The binder covered a stretch of β-strands and neighboring loops, including the N-terminal segment, on the bacterial small ribosomal subunit protein uS17. This surface mixed lysines and arginines with aromatic and aliphatic side chains.

Target sequence: MEKATHKRRFEGIVVSTKMQKTVVVRVDRVKVHPKYGKRFTVSKNYKAHDETGMCHEKDRVLIEETRPISRDKRWRVISVLTQQKD

The starting design was a helical minibinder of 72 residues: GEEMMDADEVLLFFFIYEDLIAAGELTQGDRAVLSERVDEYERYLAAGRIEVNPEQADVLEFLVREFKRVLQ

A model of the two together, with the target as the first chain:
């Protein structure tokens, strides 16, 4: 039985599928700066394991935290939310 | 290489908890995780194991202060 660890999920956009079974997903969050009232954007690219190879660039995907598959890969794609039609 | 904490990743995680607090949906389990992550962040910051730019630092200081108030 898996210990009750709090695995977090991020929604992001696939920006690269160049690597076998690995996609790069950009996760963005826009917030209003609490002190200055201006927009503050945080963006980070995550390497995520894509076991099925179904992801294409510009797809909206959900990634989930996992134990490290490699030094740079601690995430996996768990679903494709929106496929780009082009 | 020495393990470093990524400030943008910390911000993205902290924004999840900020949203939970704003929605009134912070569970006891969430409180425990948040407390641990705030402590870890502060330890890494004090040890120089996380690099923050001034904009990141301002937001992180605000969030940590709010989290500590909520966690009391």
């Amino acid at each position: 039985m898996e210990k009750a660890t709090h695995k977090r999920r991020f929604e992001g956009i696939v920006v690269s599928t160049k690597m076998q079974k690995t996609v790069v997903v950009r996760v963005d969050r826009v917030k209003v700066h609490p002190k200055y009232g201006k927009r503050f954007t945080v963006s980070k690219n995550y390497k995520a394991h894509d076991e099925t190879g179904m992801c294409h660039e510009k797809d909206r995907v959900l990634i989930e935290e996992t134990r490290p598959i490699s030094r740079d890969k601690r995430w996996r794609v768990i679903s494709v939310l929106t496929q780009q039609k082009d | 290489g020495e393990e470093m904490m990524d400030a943008d990743e910390v911000l993205l995680f902290f924004f999840i908890y900020e949203d939970l607090i704003a929605a009134g949906e912070l569970t006891q389990g969430d409180r425990a995780v948040l407390s641990e992550r705030v402590d870890e962040y502060e330890r890494y910051l004090a040890a120089g194991r996380i690099e923050v730019n001034p904009e990141q630092a301002d937001v992180l200081e605000f969030l940590v202060r709010e989290f500590k108030r909520v966690l009391q």

None of these binders was made or assayed, so all structures and outcomes are computed predictions. Each candidate was built on the template, meaning the best design up to that point, and compared with it.

The first candidate was p.Glu9Tyr + p.Phe15Tyr, both in the binder's first helix. Glu9 had rested against target Lys44 and Tyr46 and formed a salt bridge with Arg74, while Phe15 lay against target Arg29, Lys31, Phe40 and Val42. Against the template, the candidate lost heavily on predicted affinity. No reliable binding geometry emerged. Removing a charge or forcing a hydroxyl into a packed site could have been responsible, but the two effects could not be separated.

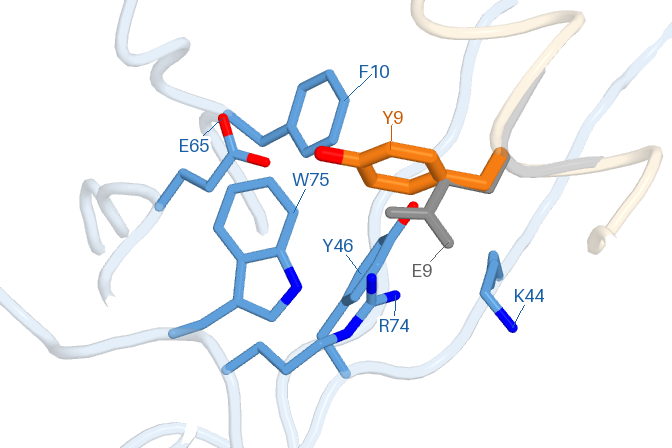
Binder p.Glu9Tyr is laid onto the template's pose, with the old side chain gray, the new one orange, and target residues including Lys44, Tyr46 and Arg74 blue. Dashes in these pictures mark polar contacts in a single prediction; the discussion ignores those that don't recur across predictions.

In p.Tyr17Glu + p.Asp19Glu, the old tyrosine had packed against and hydrogen-bonded to target Arg8, and the aspartate had paired with target Arg29 and Lys31. The computed verdict was neutral for binding, and the template stayed. Binder Glu17 formed a salt bridge with Arg8, while Glu19 kept the existing bridges and leaned on Lys31. Each mutation seemed to exchange one polar interaction for a comparable one.

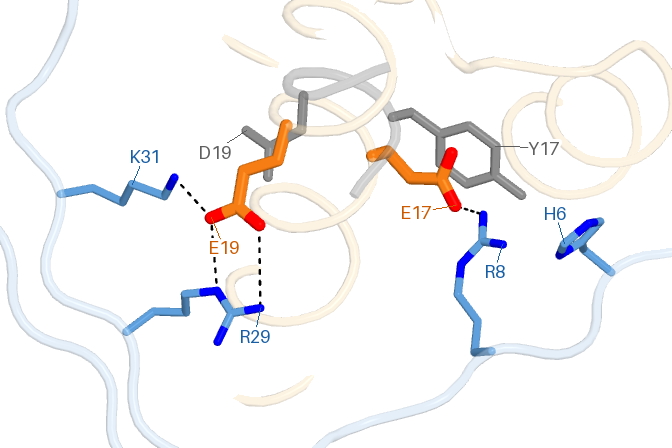
Binder p.Tyr17Glu + p.Asp19Glu is shown with target His6, Arg8, Arg29 and Lys31.

Candidate p.Phe15Arg + p.Asp58Gly replaced the ring lying over target Phe40 and Val42 and a third-helix aspartate touching target His33. It was predicted to bind far more loosely than the template. The complex could not be modelled with confidence. Arginine may have been repelled by target Arg29 and Lys31, and glycine may have weakened its helix.

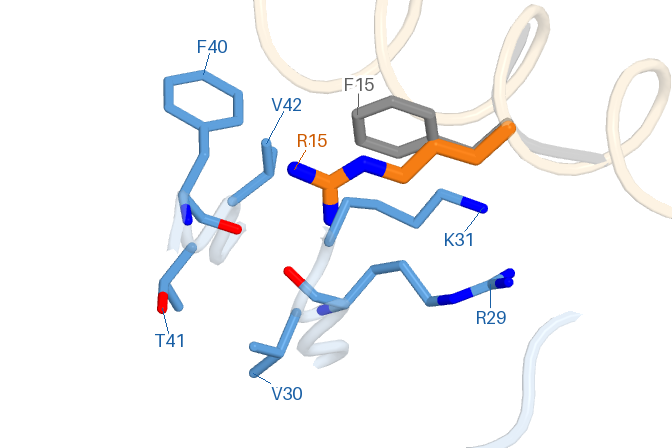
Binder p.Phe15Arg is overlaid on the template's pose near target Arg29, Lys31, Phe40 and Val42.

Mutation p.Asp8Met changed a first-helix residue that sat against target Val42. Placed in the template, it shifted predicted binding very unfavorably. There was no dependable structure to explain this, although the position may have needed a short polar side chain.

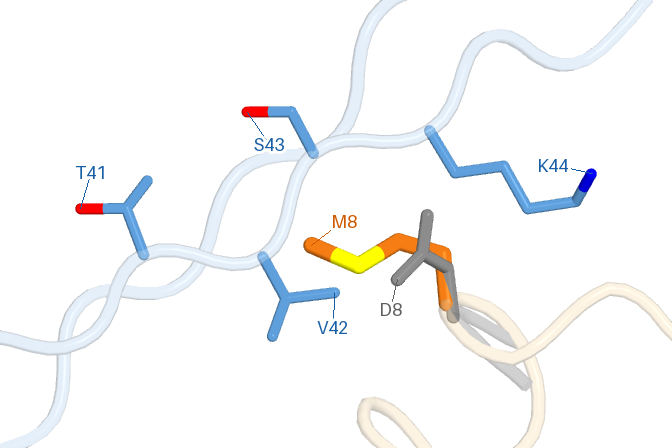
Binder p.Asp8Met is overlaid on the template's pose beside target Val42, Ser43 and Lys44.

With p.Ile16Trp, the residue replaced had contacted target Arg8 and Phe10 from the first helix. The modelled interaction benefited greatly, and this candidate became the template. Trp16 kept those partners and also reached target His6 and Lys7. Elsewhere, binder Leu20 met His6, and binder Thr27 and Asp30 hydrogen-bonded to the target backbone at Ala4 and His6 respectively, although binder Asp19 lost its bridge to Lys31. The broad indole probably gave the target's N-terminal segment a surface to settle on.

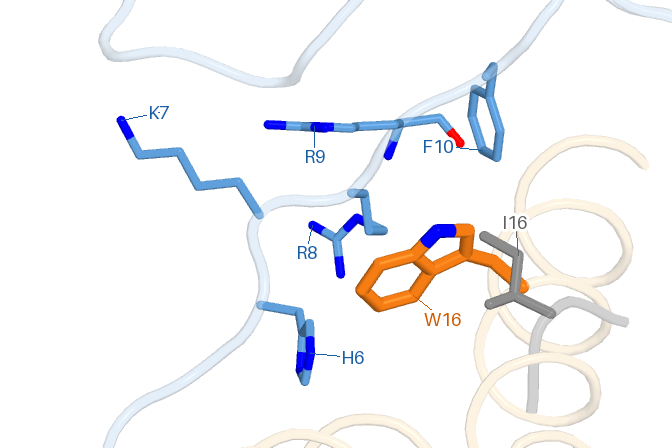
Binder p.Ile16Trp is shown with target His6, Lys7, Arg8 and Phe10.

Next came p.Asp8Asn + p.Leu11Phe. Both old residues had touched target Val42, and Leu11 also touched Phe40. The candidate won on predicted affinity, and both mutations were carried forward. Asn8 added packing against target Ser43 and a hydrogen bond to its backbone, whereas Phe11 held only Val42. Binder Leu12 lost contact with target Lys44, and binder Phe13 with Arg8 and Phe10. Unlike a carboxylate, an amide can donate a hydrogen bond, which may have helped, but neither mutation was tried alone.

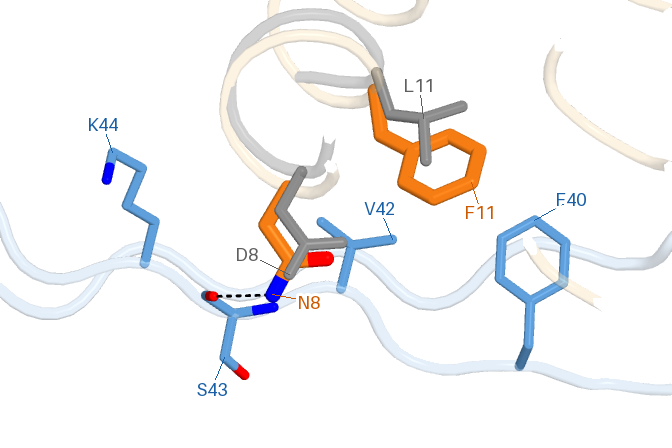
Binder p.Asp8Asn + p.Leu11Phe is shown with target Phe40, Val42, Ser43 and Lys44.

Candidate p.Leu12Glu altered a first-helix leucine nestled among target Phe10, Val27, Arg29, Val42 and Tyr46. The computed verdict was strongly destabilizing for binding. No trustworthy placement of the binder was found. Burying a carboxylate in this largely nonpolar pocket probably cost more than nearby Arg29 could repay.

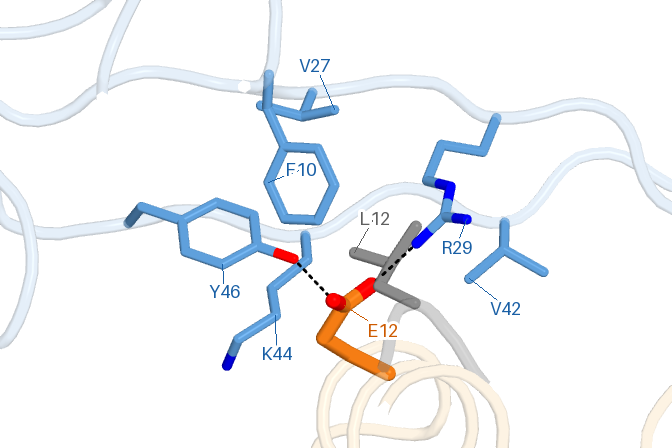
Binder p.Leu12Glu is shown with target Phe10, Val27, Arg29, Val42 and Tyr46.

In the second helix, p.Asp30Tyr replaced a residue that lay against target Thr5 and His6 and hydrogen-bonded to both the backbone and side chain of His6. The candidate was expected to bind much more loosely than the template. Tyr30 retained only Thr5. Binder Val33 picked up His6, but Leu20 lost it, and Trp16 lost both target Lys7 and a hydrogen bond to the Arg9 backbone. The compact aspartate had apparently helped to position the N-terminal segment.

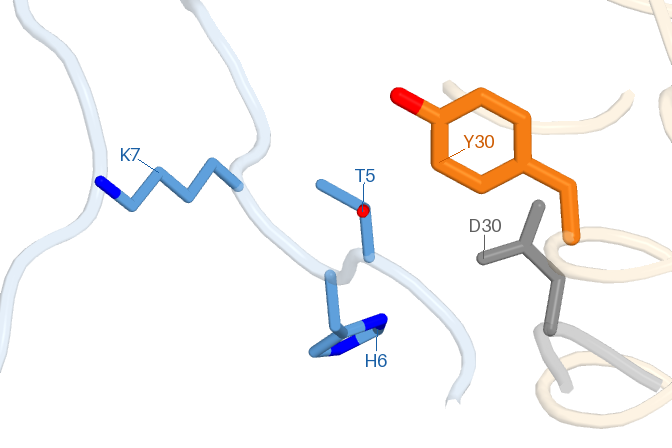
Binder p.Asp30Tyr is shown with target Thr5, His6 and Lys7.

Mutation p.Glu25His fell in a binder loop, where the glutamate only grazed target His6. It left predicted binding about where it was and was not kept. The histidine made equally little contact, suggesting that the position was peripheral.

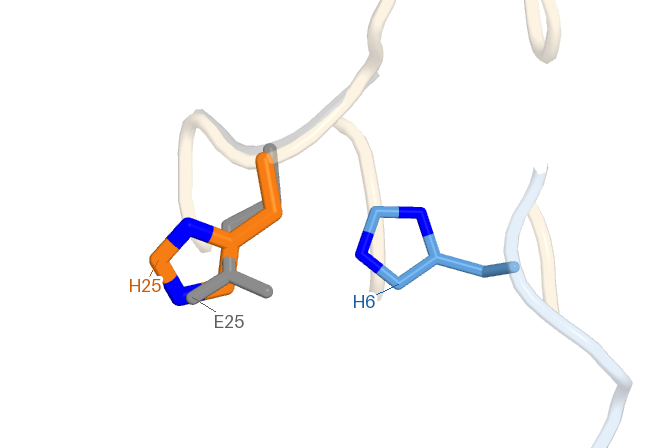
Binder p.Glu25His is shown with target His6.

Candidate p.Leu12Val returned to the leucine enclosed by target Phe10, Val27, Arg29, Val42 and Tyr46. The modelled interaction suffered badly. Val12 reached only Phe10, and binder Trp16 lost its bond to the target Arg9 backbone, though binder Gln28 gained contact with target Glu2. Hydrophobicity alone seemed insufficient, since the shorter, β-branched valine could not span the pocket.

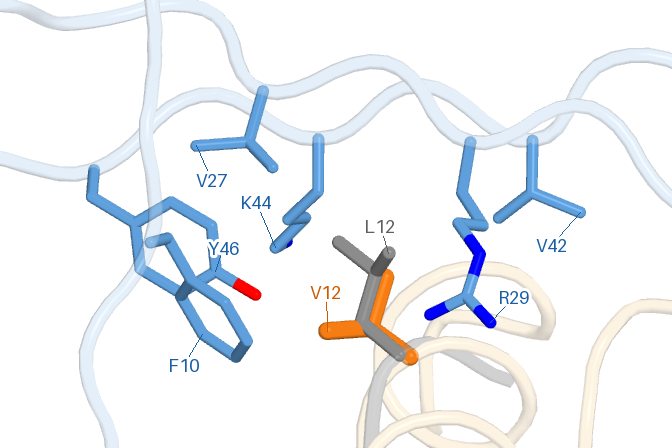
Binder p.Leu12Val is shown with target Phe10, Val27, Arg29, Val42 and Tyr46.

For p.Phe13Tyr, the old first-helix ring by then merely brushed target Arg8. The candidate roughly tied with the template on predicted affinity and was set aside. Tyr13 settled against Arg8, while binder Asn8 lost its packing with target Ser43, small changes that may have cancelled out.

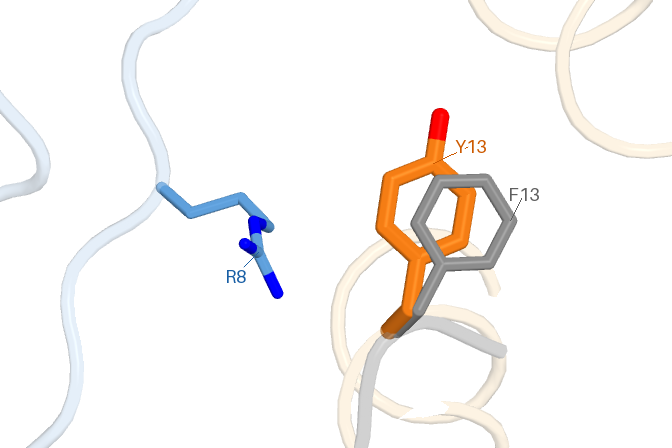
Binder p.Phe13Tyr is shown with target Arg8.

In p.Phe11Asp + p.Phe15Arg, both old rings had contacted target Val42, with Phe15 also covering Arg29, Lys31 and Phe40. The prediction was a severe destabilization of binding. No credible bound arrangement was obtained. Charged groups probably made poor replacements over this nonpolar patch, although Arg15 again came with a second mutation and could not be blamed alone.

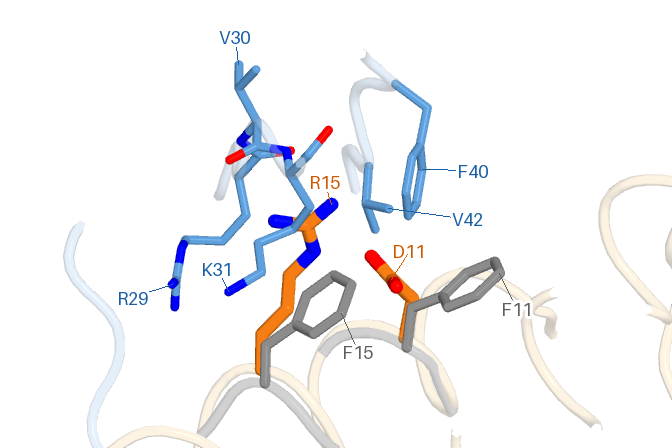
Binder p.Phe11Asp + p.Phe15Arg is overlaid on the template's pose near target Arg29, Lys31, Phe40 and Val42.

Candidate p.Asp30Ser + p.Phe62Val changed the aspartate bonded to target His6 and a third-helix ring resting on target Pro34. Its computed binding was looser than the template's. Val62 still touched Pro34, but Ser30 kept only target Thr5. Binder Trp16 and Leu20 lost His6, and Thr27 lost its bond to the target Ala4 backbone. The resemblance to p.Asp30Tyr pointed toward position 30, without excluding a cost at position 62.

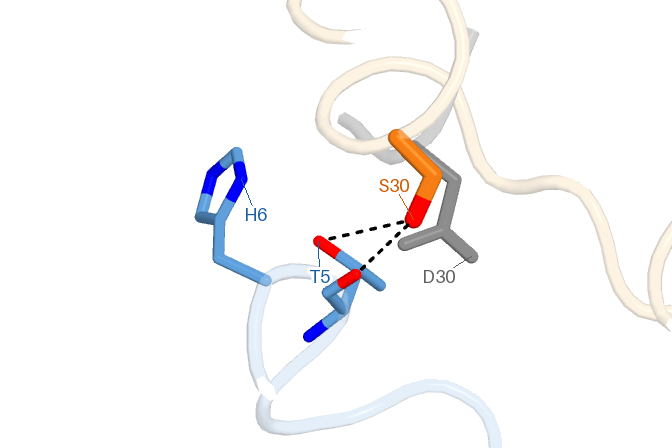
Binder p.Asp30Ser is shown with target Thr5 and His6.

Mutation p.Asp19Tyr replaced the first-helix partner in a salt bridge with target Arg29. In the template, it moved predicted binding in an unfavorable direction. Tyr19 found no lasting contact, and binder Trp16 lost target Phe10 and traded its Arg9 backbone bond for packing on that residue. Since glutamate had been tolerated in an earlier pair, negative charge seemed more important here than exact length.

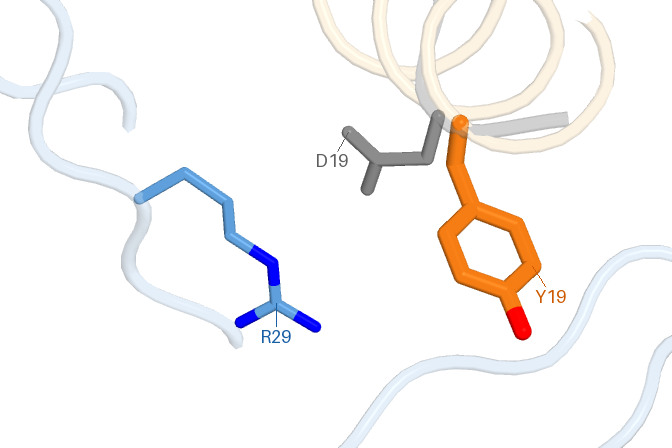
Binder p.Asp19Tyr is shown with target Arg29.

With p.Glu9Asp, the template's glutamate had paired with target Arg8, rested on Lys44 and hydrogen-bonded to Tyr46. The modelled interaction was essentially unaffected, and Glu9 stayed. Asp9 held Lys44 and Tyr46 but gave up Arg8, suggesting that this particular salt bridge contributed little.

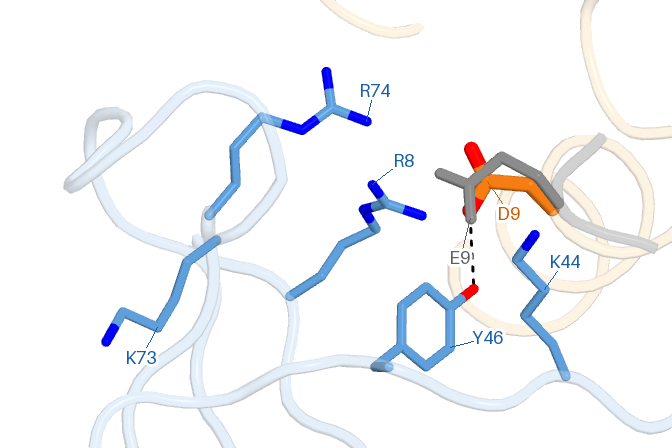
Binder p.Glu9Asp is shown with target Arg8, Lys44 and Tyr46.

Candidate p.Glu9Trp + p.Leu12Val changed that same glutamate, beside target Arg8, Lys44 and Tyr46, along with the leucine in the pocket around target Val27. It lost to the template by a wide margin on predicted affinity. Its position on the target remained uncertain. Val12 alone had already been very costly, so the result showed only that tryptophan did not rescue it.

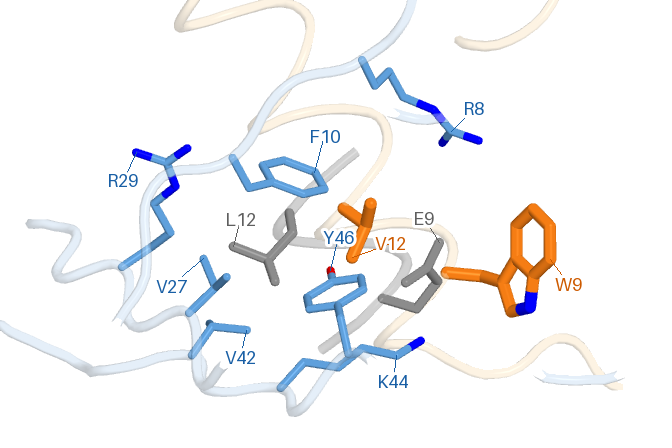
Binder p.Glu9Trp + p.Leu12Val is overlaid on the template's pose near target Arg8, Phe10, Val27, Lys44 and Tyr46.

Mutation p.Phe13Glu replaced the ring that made only glancing contact with target Arg8. The computed verdict was stabilizing for binding, and the candidate became the template. Glu13 lay along Arg8 and formed a salt bridge with it, although binder Asn8 lost its packing with target Ser43 and Trp16 its bond to the Arg9 backbone. Tyrosine had also reached Arg8 without a predicted gain, so the complementary charge was the likely advantage.

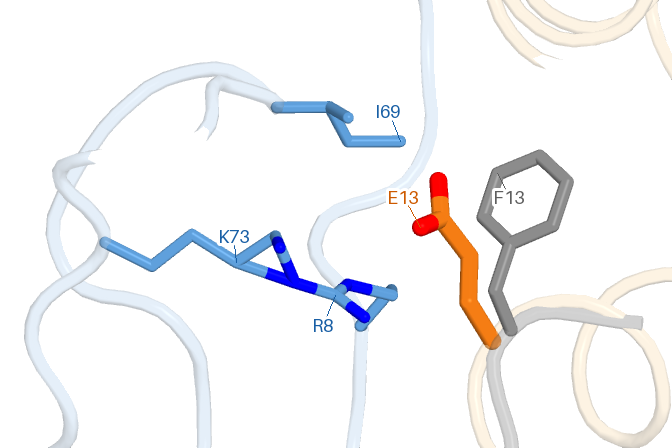
Binder p.Phe13Glu is shown with target Arg8, Ile69 and Lys73.

The best design overall carried p.Asp8Asn + p.Leu11Phe + p.Phe13Glu + p.Ile16Trp. Its interface was modelled with confidence, and it was predicted to bind far better than the starting design.

Final sequence: GEEMMDANEVFLEFFWYEDLIAAGELTQGDRAVLSERVDEYERYLAAGRIEVNPEQADVLEFLVREFKRVLQ

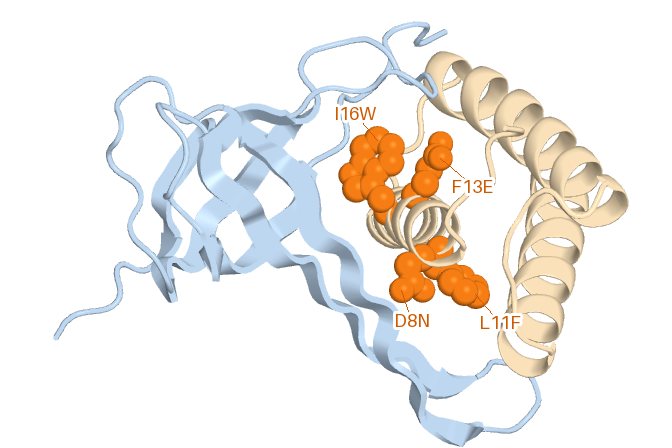
The final complex is shown with the target pale blue, the binder pale orange, and side chains that differ from the start as orange spheres.

The predictions favored a first helix that presented well-fitted nonpolar side chains: Leu12 filling the pocket among target Phe10, Val27, Val42 and Tyr46, Phe15 covering Phe40 and Val42, and Trp16 supporting the N-terminal segment. Around these, they favored acids facing the target's arginines, with binder position 13 opposite Arg8 and position 19 opposite Arg29. They also preferred short hydrogen-bonding residues, namely Asp30 at target His6 and, as a pair with Phe11, Asn8 at the target Ser43 backbone. The changes tried at binder positions 17 and 25 were tolerated, as was aspartate at 9. The predictions argued against shortening or charging Leu12, placing methionine at 8, or putting tyrosine at 19 or 30. Evidence from paired mutations also cautioned, less firmly, against a polar or charged replacement for Phe15, an aromatic residue at 9, and serine at 30.